The target was the flagellar biosynthesis regulatory protein FlaF from Hyphomicrobiales, possibly a single domain of it: MVSVRQLSADTLRHREAEFLMASASRLVSIKSDRNTQPQLSDALTDNLHIWNLIVDNLMSEPDCPFSTSLCLQTAALAATVLRYTHDAMHQPAPTAVHLLVTLNRELAAAFCTESTFVT

The starting design was a 75-residue helical minibinder: LEERLRRALSPRNFHLLMLYLRTAEILIEHLRREAAATGDPRLAEAAAEIERNKEEILREAEEYVRRVEEAERRR

Modelled complex:
Amino acid sequence: MVSVRQLSADTLRHREAEFLMASASRLVSIKSDRNTQPQLSDALTDNLHIWNLIVDNLMSEPDCPFSTSLCLQTAALAATVLRYTHDAMHQPAPTAVHLLVTLNRELAAAFCTESTFVT
Amino acid sequence: LEERLRRALSPRNFHLLMLYLRTAEILIEHLRREAAATGDPRLAEAAAEIERNKEEILREAEEYVRRVEEAERRR
């Protein structure tokens, strides 16, 4: 059972982590071949939408002096992830899918590893 | 440094910074691995550019933290 204090501290980040993990699991479950290419393309599109949602939520209304720089560099990295996703949709590349799965899992772990004790 | 950043930044800006840093680290490693496997110098260049930008963001973040901490000491 999740404590009320844990829910209030990082509920949004935990929900986002759940979306990232579910998308990673879907991507892993789809074998890359001609018969599954439409399923892989749909899963990649959904993963891109999850990423865009998370980035947009985090980048909206920046409130500190270096946040313009951070937003620009985050946008550049997101563009790189988009390019890999788009390439995988047209020519399946196991390394590109593996990269996306790794990104999802590492970000989900980062969003859930707050060092707060539950009391 | 992480704990100092958590105290000085809003939760949104802290998580954006963490997202950026983790994504950058993973992309750098991926690009370097692919550059070694393919011999494509453009991938190594891309990794180096991301690394330079990551280091600049870290410098800016630490500078901001120092300014916040200095302002708190003046009270």

The site was a largely helical face of FlaF. The binder's second helix lay along a hydrophobic strip formed by target Trp51, Leu58, Leu70, Leu77 and Leu103, reaching Tyr84 at one end. Its third helix ran alongside, past target Gln73 to the loop carrying Asp63 and Phe66. All structures and binding outcomes here were computed rather than measured. Each variant was built on the best design so far, the baseline.

Benchmarked against the starting design, the His30Tyr variant ranked higher for predicted binding and became the baseline. Tyrosine lay against target Tyr84, Thr95 and Leu99, just as histidine had, while binder Arg6 lost its salt bridge to target Glu114. The larger ring may have covered this patch better, but the contacts alone did not explain the gain.

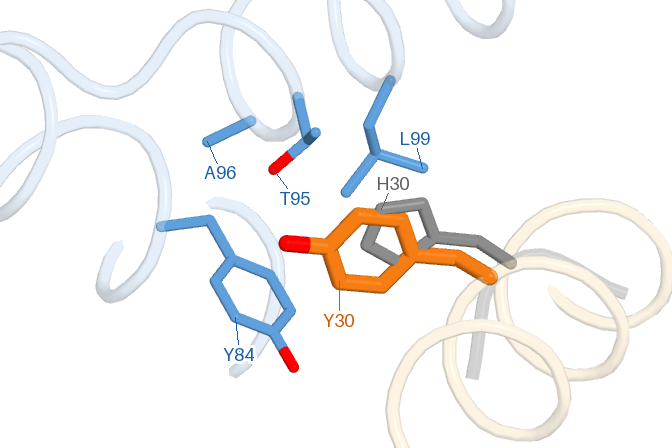
His30Tyr, with the old side chain gray, the new one orange, and target Tyr84, Thr95, Ala96 and Leu99 blue. Here and below, any dashes link polar atoms that lie close in one sampled model; a bond that most other predictions lack is treated as absent in the text.

Were the binder to take on Leu16Val and Asn53His, the prediction was a large loss of binding. Leu16 had nestled among target Leu58, Met59, Leu70 and Thr74, and Asn53 had hydrogen-bonded to target Gln73. The variant could not be placed reliably. A shorter valine might underfill its pocket, though either swap could have been responsible.

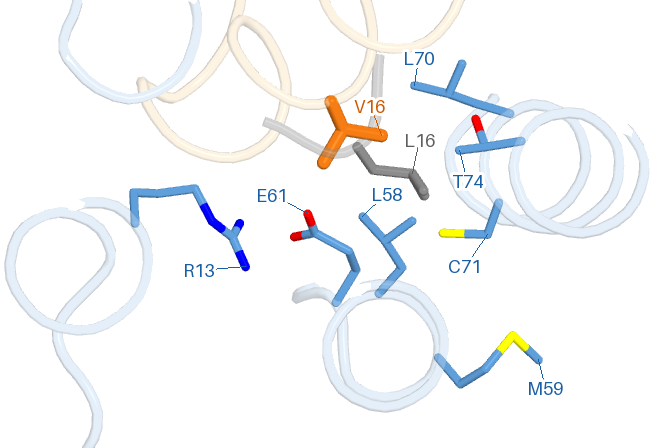
Leu16Val among target Leu58, Met59, Leu70 and Thr74.

With Leu19Arg and Arg22His, modelled binding was greatly diminished. Leu19 had touched target Leu58 and Leu107, while Arg22 had rested against target Glu106. No trustworthy complex emerged. The pair put a charge on a greasy surface and removed a basic side chain beside an acidic one, both plausible costs.

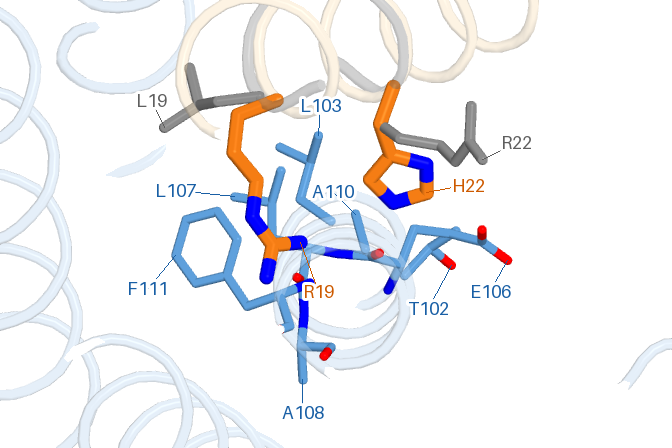
Leu19Arg and Arg22His, laid onto the baseline pose, near target Glu106, Leu107 and Phe111.

Against the baseline, the variant carrying Leu9Ile and Leu27Tyr ranked far lower for predicted binding. Ile9 kept leucine's contact with target Phe66. Tyr27 held on to target Thr80 and Leu99 and reached Val81, but gave up Leu77 and Tyr84. That hinted at a ring fitting poorly in a leucine-sized space, although the swaps were not separated.

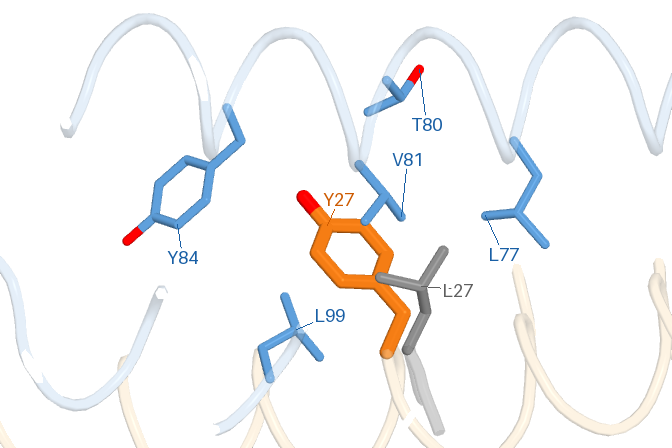
Leu27Tyr among target Leu77, Thr80, Val81, Tyr84 and Leu99.

Giving the binder Tyr30Glu was predicted to leave binding about the same, and Tyr30 stayed. Glutamate still lay against target Tyr84 and Leu99, though no longer Thr95. Elsewhere, binder Glu34 gained a hydrogen bond to target Tyr84, binder Leu19 and Ile26 reached target Val55 and Leu99 respectively, and binder Leu16 left target Thr74. These adjustments may have made up for the missing ring.

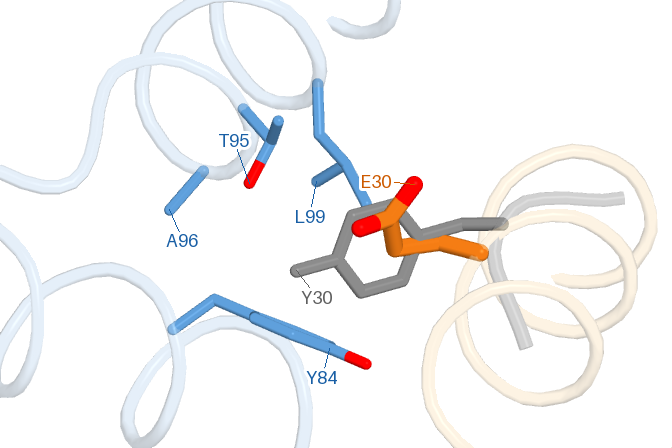
Tyr30Glu beside target Tyr84, Thr95, Ala96 and Leu99.

In the Leu17Phe and Ala24Arg mutant, computed binding fell sharply. Leu17 had sat against target Phe66 and Leu70, and Ala24 had only grazed target Leu77. Both swaps added bulk near hydrophobic target residues, one with a charge, but without a dependable pose, crowding remained a guess.

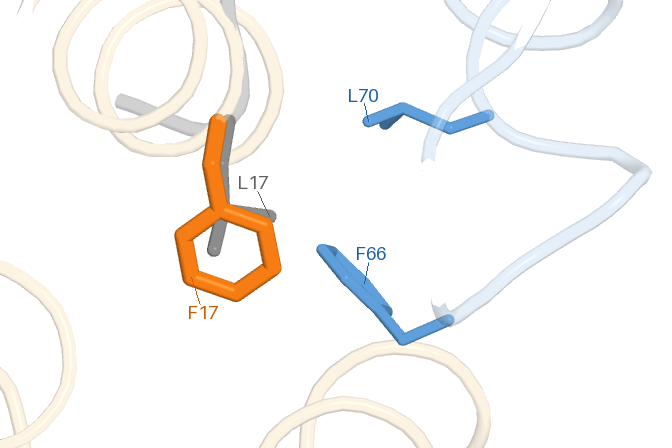
Leu17Phe, laid onto the baseline pose, with target Phe66 and Leu70.

Compared with the baseline, the His15Asn variant ranked far lower for predicted binding. Histidine had leaned on target Arg13 and Phe111, whereas asparagine found no lasting partner. A new contact between binder Leu31 and target Tyr84 did not compensate. The flat ring probably supplied reach and packing surface that the small amide lacked.

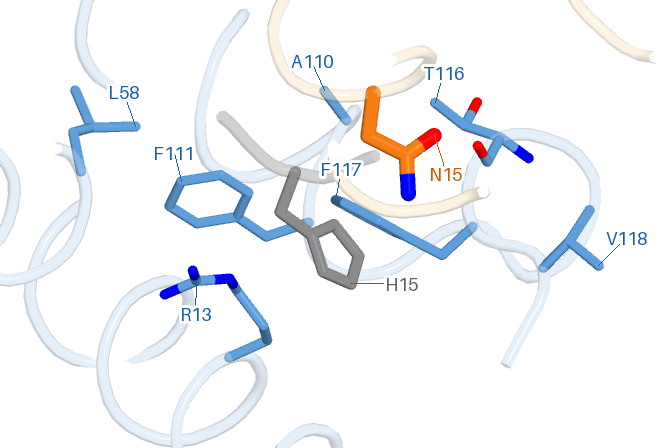
His15Asn near target Arg13, Leu58 and Phe111.

Were the binder to carry Arg6Lys and Tyr30Met, the expected result was a severe loss of binding. Arg6 had merely brushed target Thr113, and lysine made no consistent contact. Met30 kept target Leu99 but traded Tyr84 and Thr95 for His98, and binder Leu27 also lost target Tyr84. Since histidine, tyrosine and glutamate at binder position 30 had all touched that ring, leaving it may have been the costly part.

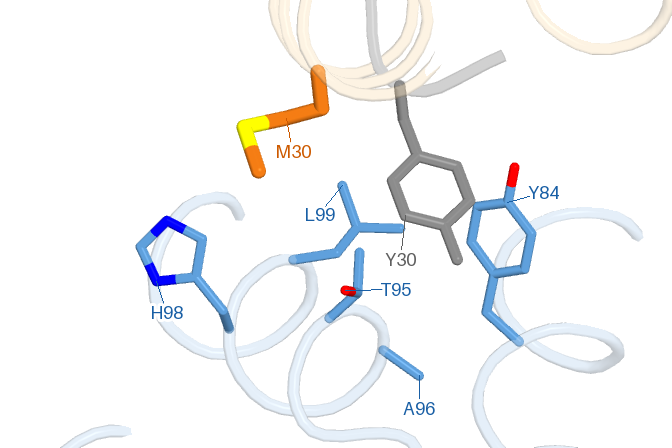
Tyr30Met with target Tyr84, Thr95, His98 and Leu99.

With Asn53Ile alone, predicted binding was much diminished. Asparagine had both touched and hydrogen-bonded to target Gln73, and the variant had no convincing placement. Isoleucine's branched, nonpolar side chain cannot make that bond, which suggested that a small polar residue suited this edge of the site.

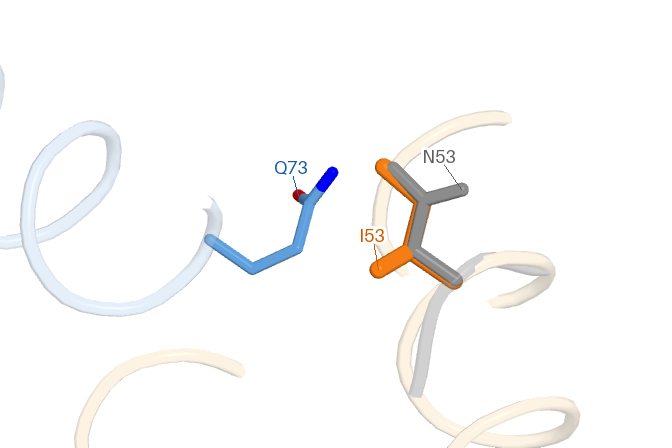
Asn53Ile, laid onto the baseline pose, opposite target Gln73.

Set against the baseline, the Ala61Trp variant ranked far lower for modelled binding. Alanine's methyl group had sat directly against target Phe66. The variant's position on FlaF was uncertain, but an indole probably needed the room that the target's ring occupied.

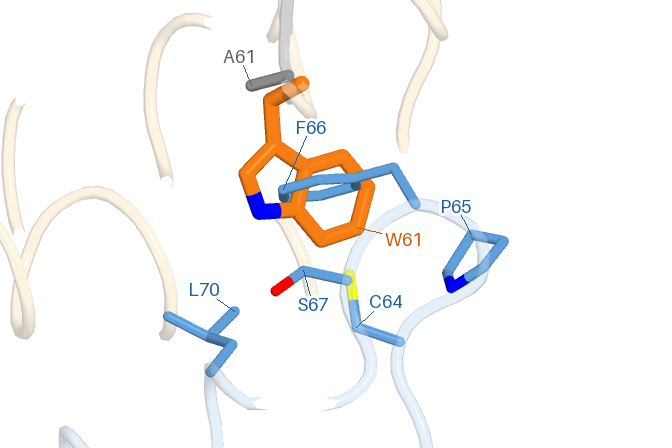
Ala61Trp, laid onto the baseline pose, near target Pro65, Phe66 and Leu70.

Taking on Arg12Tyr and Tyr64Trp was predicted to weaken binding. Arg12 had hydrogen-bonded to the backbone of target Leu58 and Glu61, which tyrosine only skimmed. Trp64 kept the contacts with target Pro65 and Phe66 and added Cys64. Arginine is well suited to donating hydrogen bonds to exposed carbonyls near a helix end, so its removal seemed the likelier cause.

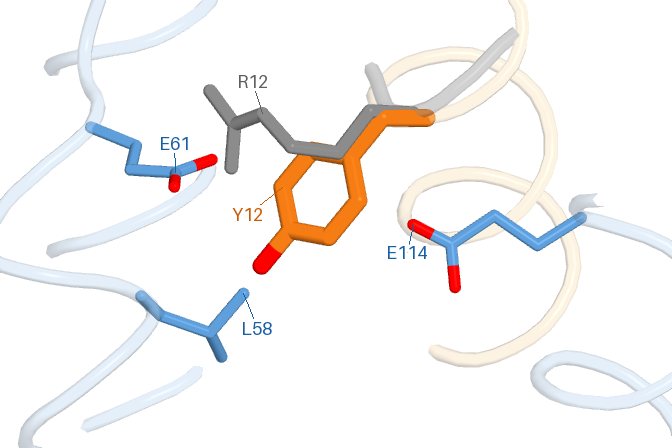
Arg12Tyr, with the old binder laid onto the new pose, near target Leu58, Glu61 and Glu114.

For the Tyr30Lys mutant, computed binding dropped steeply. Tyrosine had covered target Tyr84, Thr95 and Leu99, but lysine yielded no reliable complex to inspect. Glutamate had been tolerated here, so neither losing the ring nor simply carrying a charge explained the result. The sign of the charge or the longer chain may have mattered.

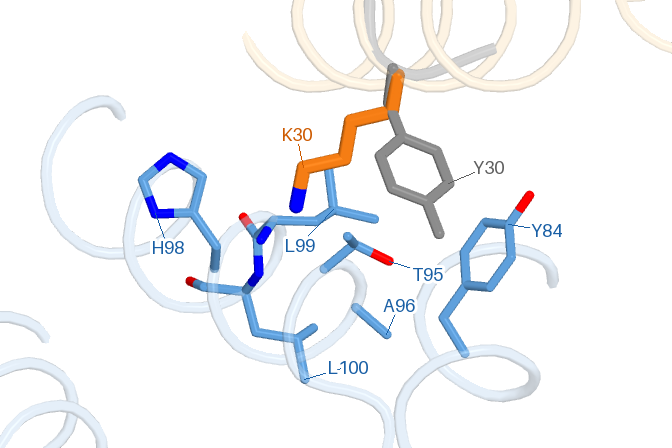
Tyr30Lys, laid onto the baseline pose, near target Tyr84, Thr95, His98 and Leu99.

Benchmarked against the baseline, the Ile26Leu and Ala61Ile variant ranked far lower for predicted binding. Ile26 had lain across target Thr102, Leu103 and Glu106, and Ala61 against target Phe66. No credible pose was found. This fitted the idea of limited room at binder position 61, but the pair could not apportion the loss.

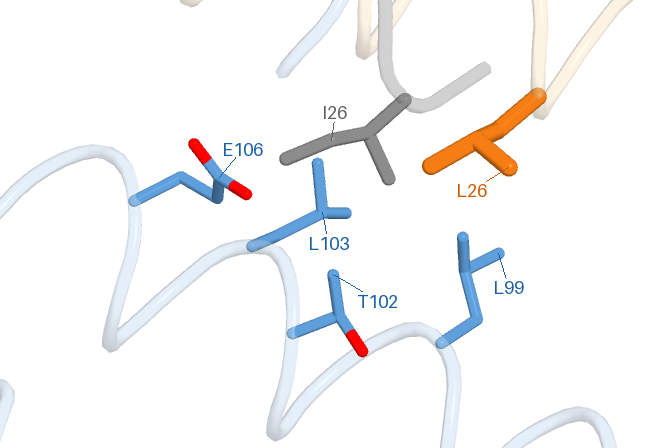
Ile26Leu beside target Leu99, Thr102, Leu103 and Glu106.

Were the binder to adopt Leu27Asn and Asn53Tyr, the prediction was a heavy loss of binding. Leu27 had filled the space among target Leu77, Thr80, Tyr84 and Leu99, and Asn53 had paired with target Gln73. The variant's pose was unresolved. An amide in a mostly nonpolar hollow and a bulky ring in place of a compact hydrogen-bonding partner could each have hurt.

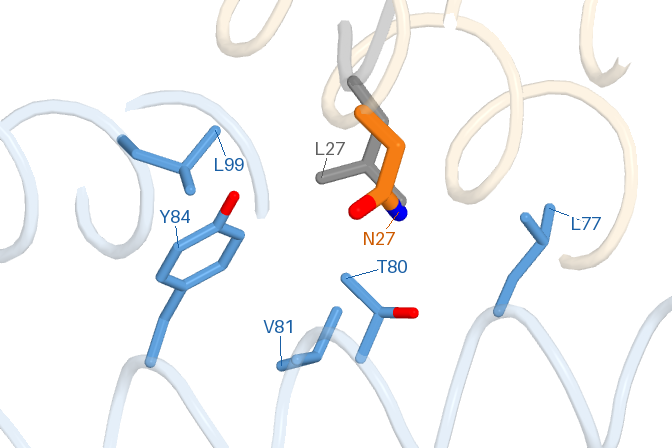
Leu27Asn, laid onto the baseline pose, among target Leu77, Thr80, Tyr84 and Leu99.

With Ile26Leu by itself, modelled binding was greatly diminished. Leucine touched target Thr102, Leu103 and Glu106, as isoleucine had. Farther off, binder His15 moved from target Phe111 to Glu114, binder Leu19 lost target Leu58, and binder Leu31 gained target Tyr84. Moving the side-chain branch may have subtly reseated the helix, though the local contacts did not explain so large a drop.

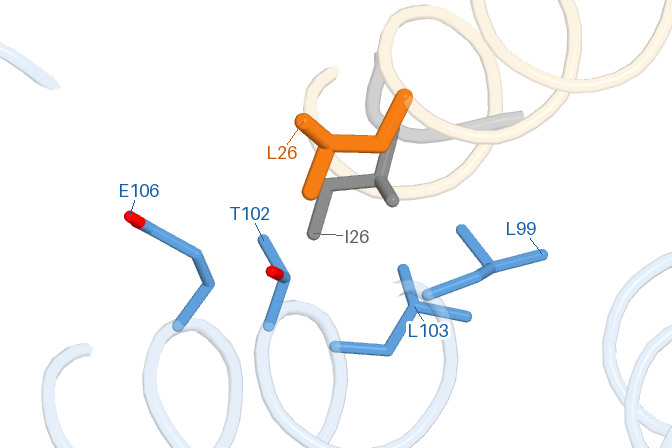
Ile26Leu with target Leu99, Thr102, Leu103 and Glu106 around it.

Relative to the baseline, the variant carrying Glu25Asp and Leu31Lys ranked higher for predicted binding, and both swaps were carried forward. Neither acid at binder position 25 engaged the target steadily. Leu31 had only grazed target Tyr84, whereas lysine hydrogen-bonded to it, despite the nearby positive charge of target Arg83. Binder Tyr30 and Glu34 gained hydrogen bonds to target Thr95 and Tyr84 respectively, and binder Leu19 reached target Val55. This polar network plausibly helped, but neither swap was tested alone.

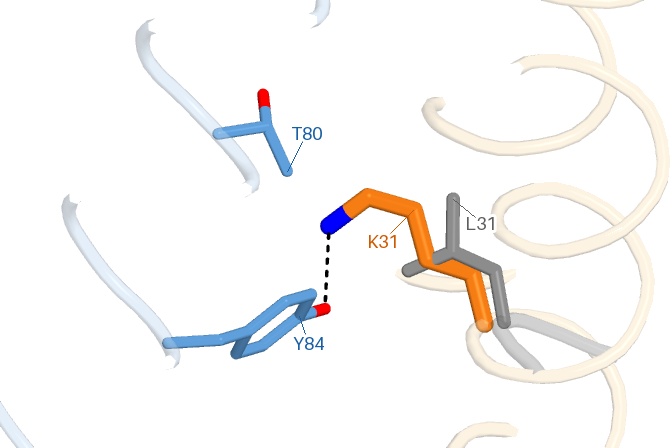
Leu31Lys beside target Thr80 and Tyr84.

Adding Asn13Tyr and Glu60Ile to this new baseline was predicted to bring a large loss of binding. Asn13 had hydrogen-bonded to target Asp63. Tyrosine instead bonded to the backbone of target Glu61 and Asp63 and spread over Pro62, Asp63, Cys64 and Ser67. Ile60 kept target Phe66 but lost glutamate's hydrogen bond to Ser69, and binder Leu19 left target Val55. Wider coverage of the loop apparently did not replace the original polar pairings.

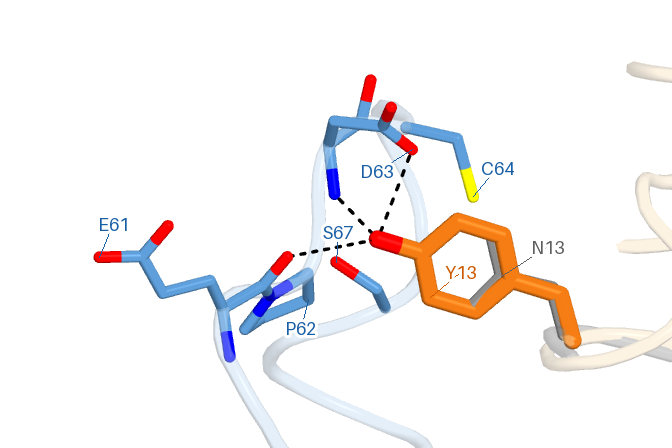
Asn13Tyr with target Glu61, Pro62, Asp63, Cys64 and Ser67.

In the Arg6Ile and Leu19Arg mutant, expected binding was sharply reduced. Arg6 had lightly touched target Thr113 and Glu114, and isoleucine held no stable contact. Leu19 had sat among target Trp51, Val55, Leu58 and Leu107, while arginine touched only Ile54 and Leu107. The binder shifted, and its Arg12 lost hydrogen bonds to target Ser60 and the Asn57 backbone, along with its contact with Leu58. Both variants containing Arg19 thus suggested that this pocket disfavored charge, although each included another swap.

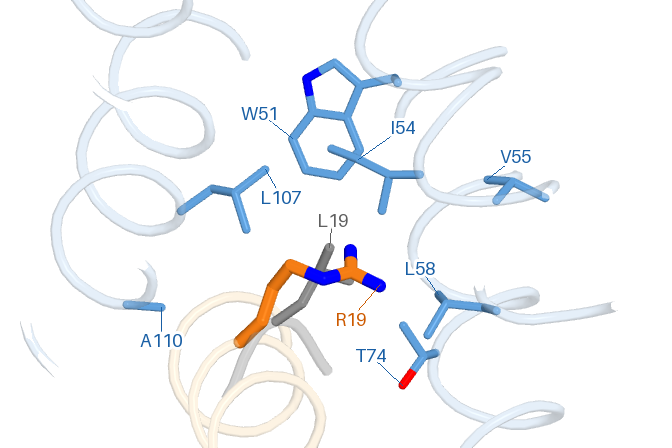
Leu19Arg among target Trp51, Ile54, Val55, Leu58 and Leu107.

The best design overall carried Glu25Asp, His30Tyr and Leu31Lys, had a confidently modelled interface, and ranked far above the start for predicted binding: LEERLRRALSPRNFHLLMLYLRTADILIEYKRREAAATGDPRLAEAAAEIERNKEEILREAEEYVRRVEEAERRR

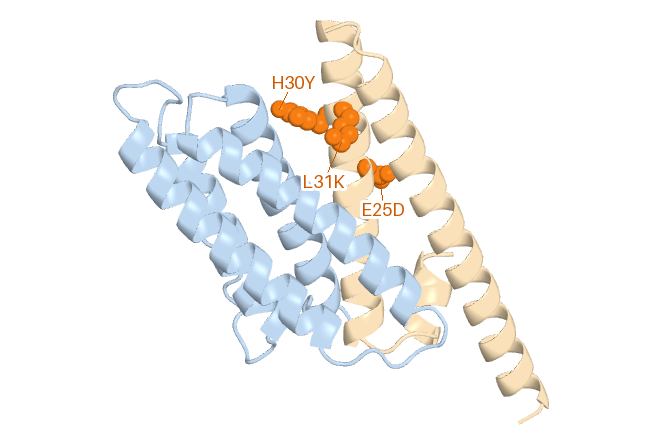
The whole final complex, with the target pale blue, the binder pale orange, and the Glu25Asp, His30Tyr and Leu31Lys side chains as orange spheres.

Taken together, the predictions favored a binder whose second helix matched FlaF's hydrophobic strip closely: leucines at binder positions 16, 17, 19 and 27, isoleucine rather than leucine at 26, and the ring of His15 against target Arg13 and Phe111. Binder Tyr20 and Thr23 also lay in this core but were never varied. Around it, the favored binder residues were a small Ala61 against target Phe66, a compact polar Asn53 opposite target Gln73, and hydrogen-bonding Arg12, Asn13 and Glu60 around the target's loop. The evidence for those last three, and for the leucines, came only from paired swaps.

The predicted gains came with changes near target Tyr84 and Thr95, where binder Tyr30, Lys31 and Glu34 together offered packing and hydrogen bonds, and where glutamate was also tolerated at position 30. The predictions argued against charge or altered shape in the hydrophobic core, bulk at binder position 61, lysine at 30, and trading polar partners at the rim for larger or greasier side chains.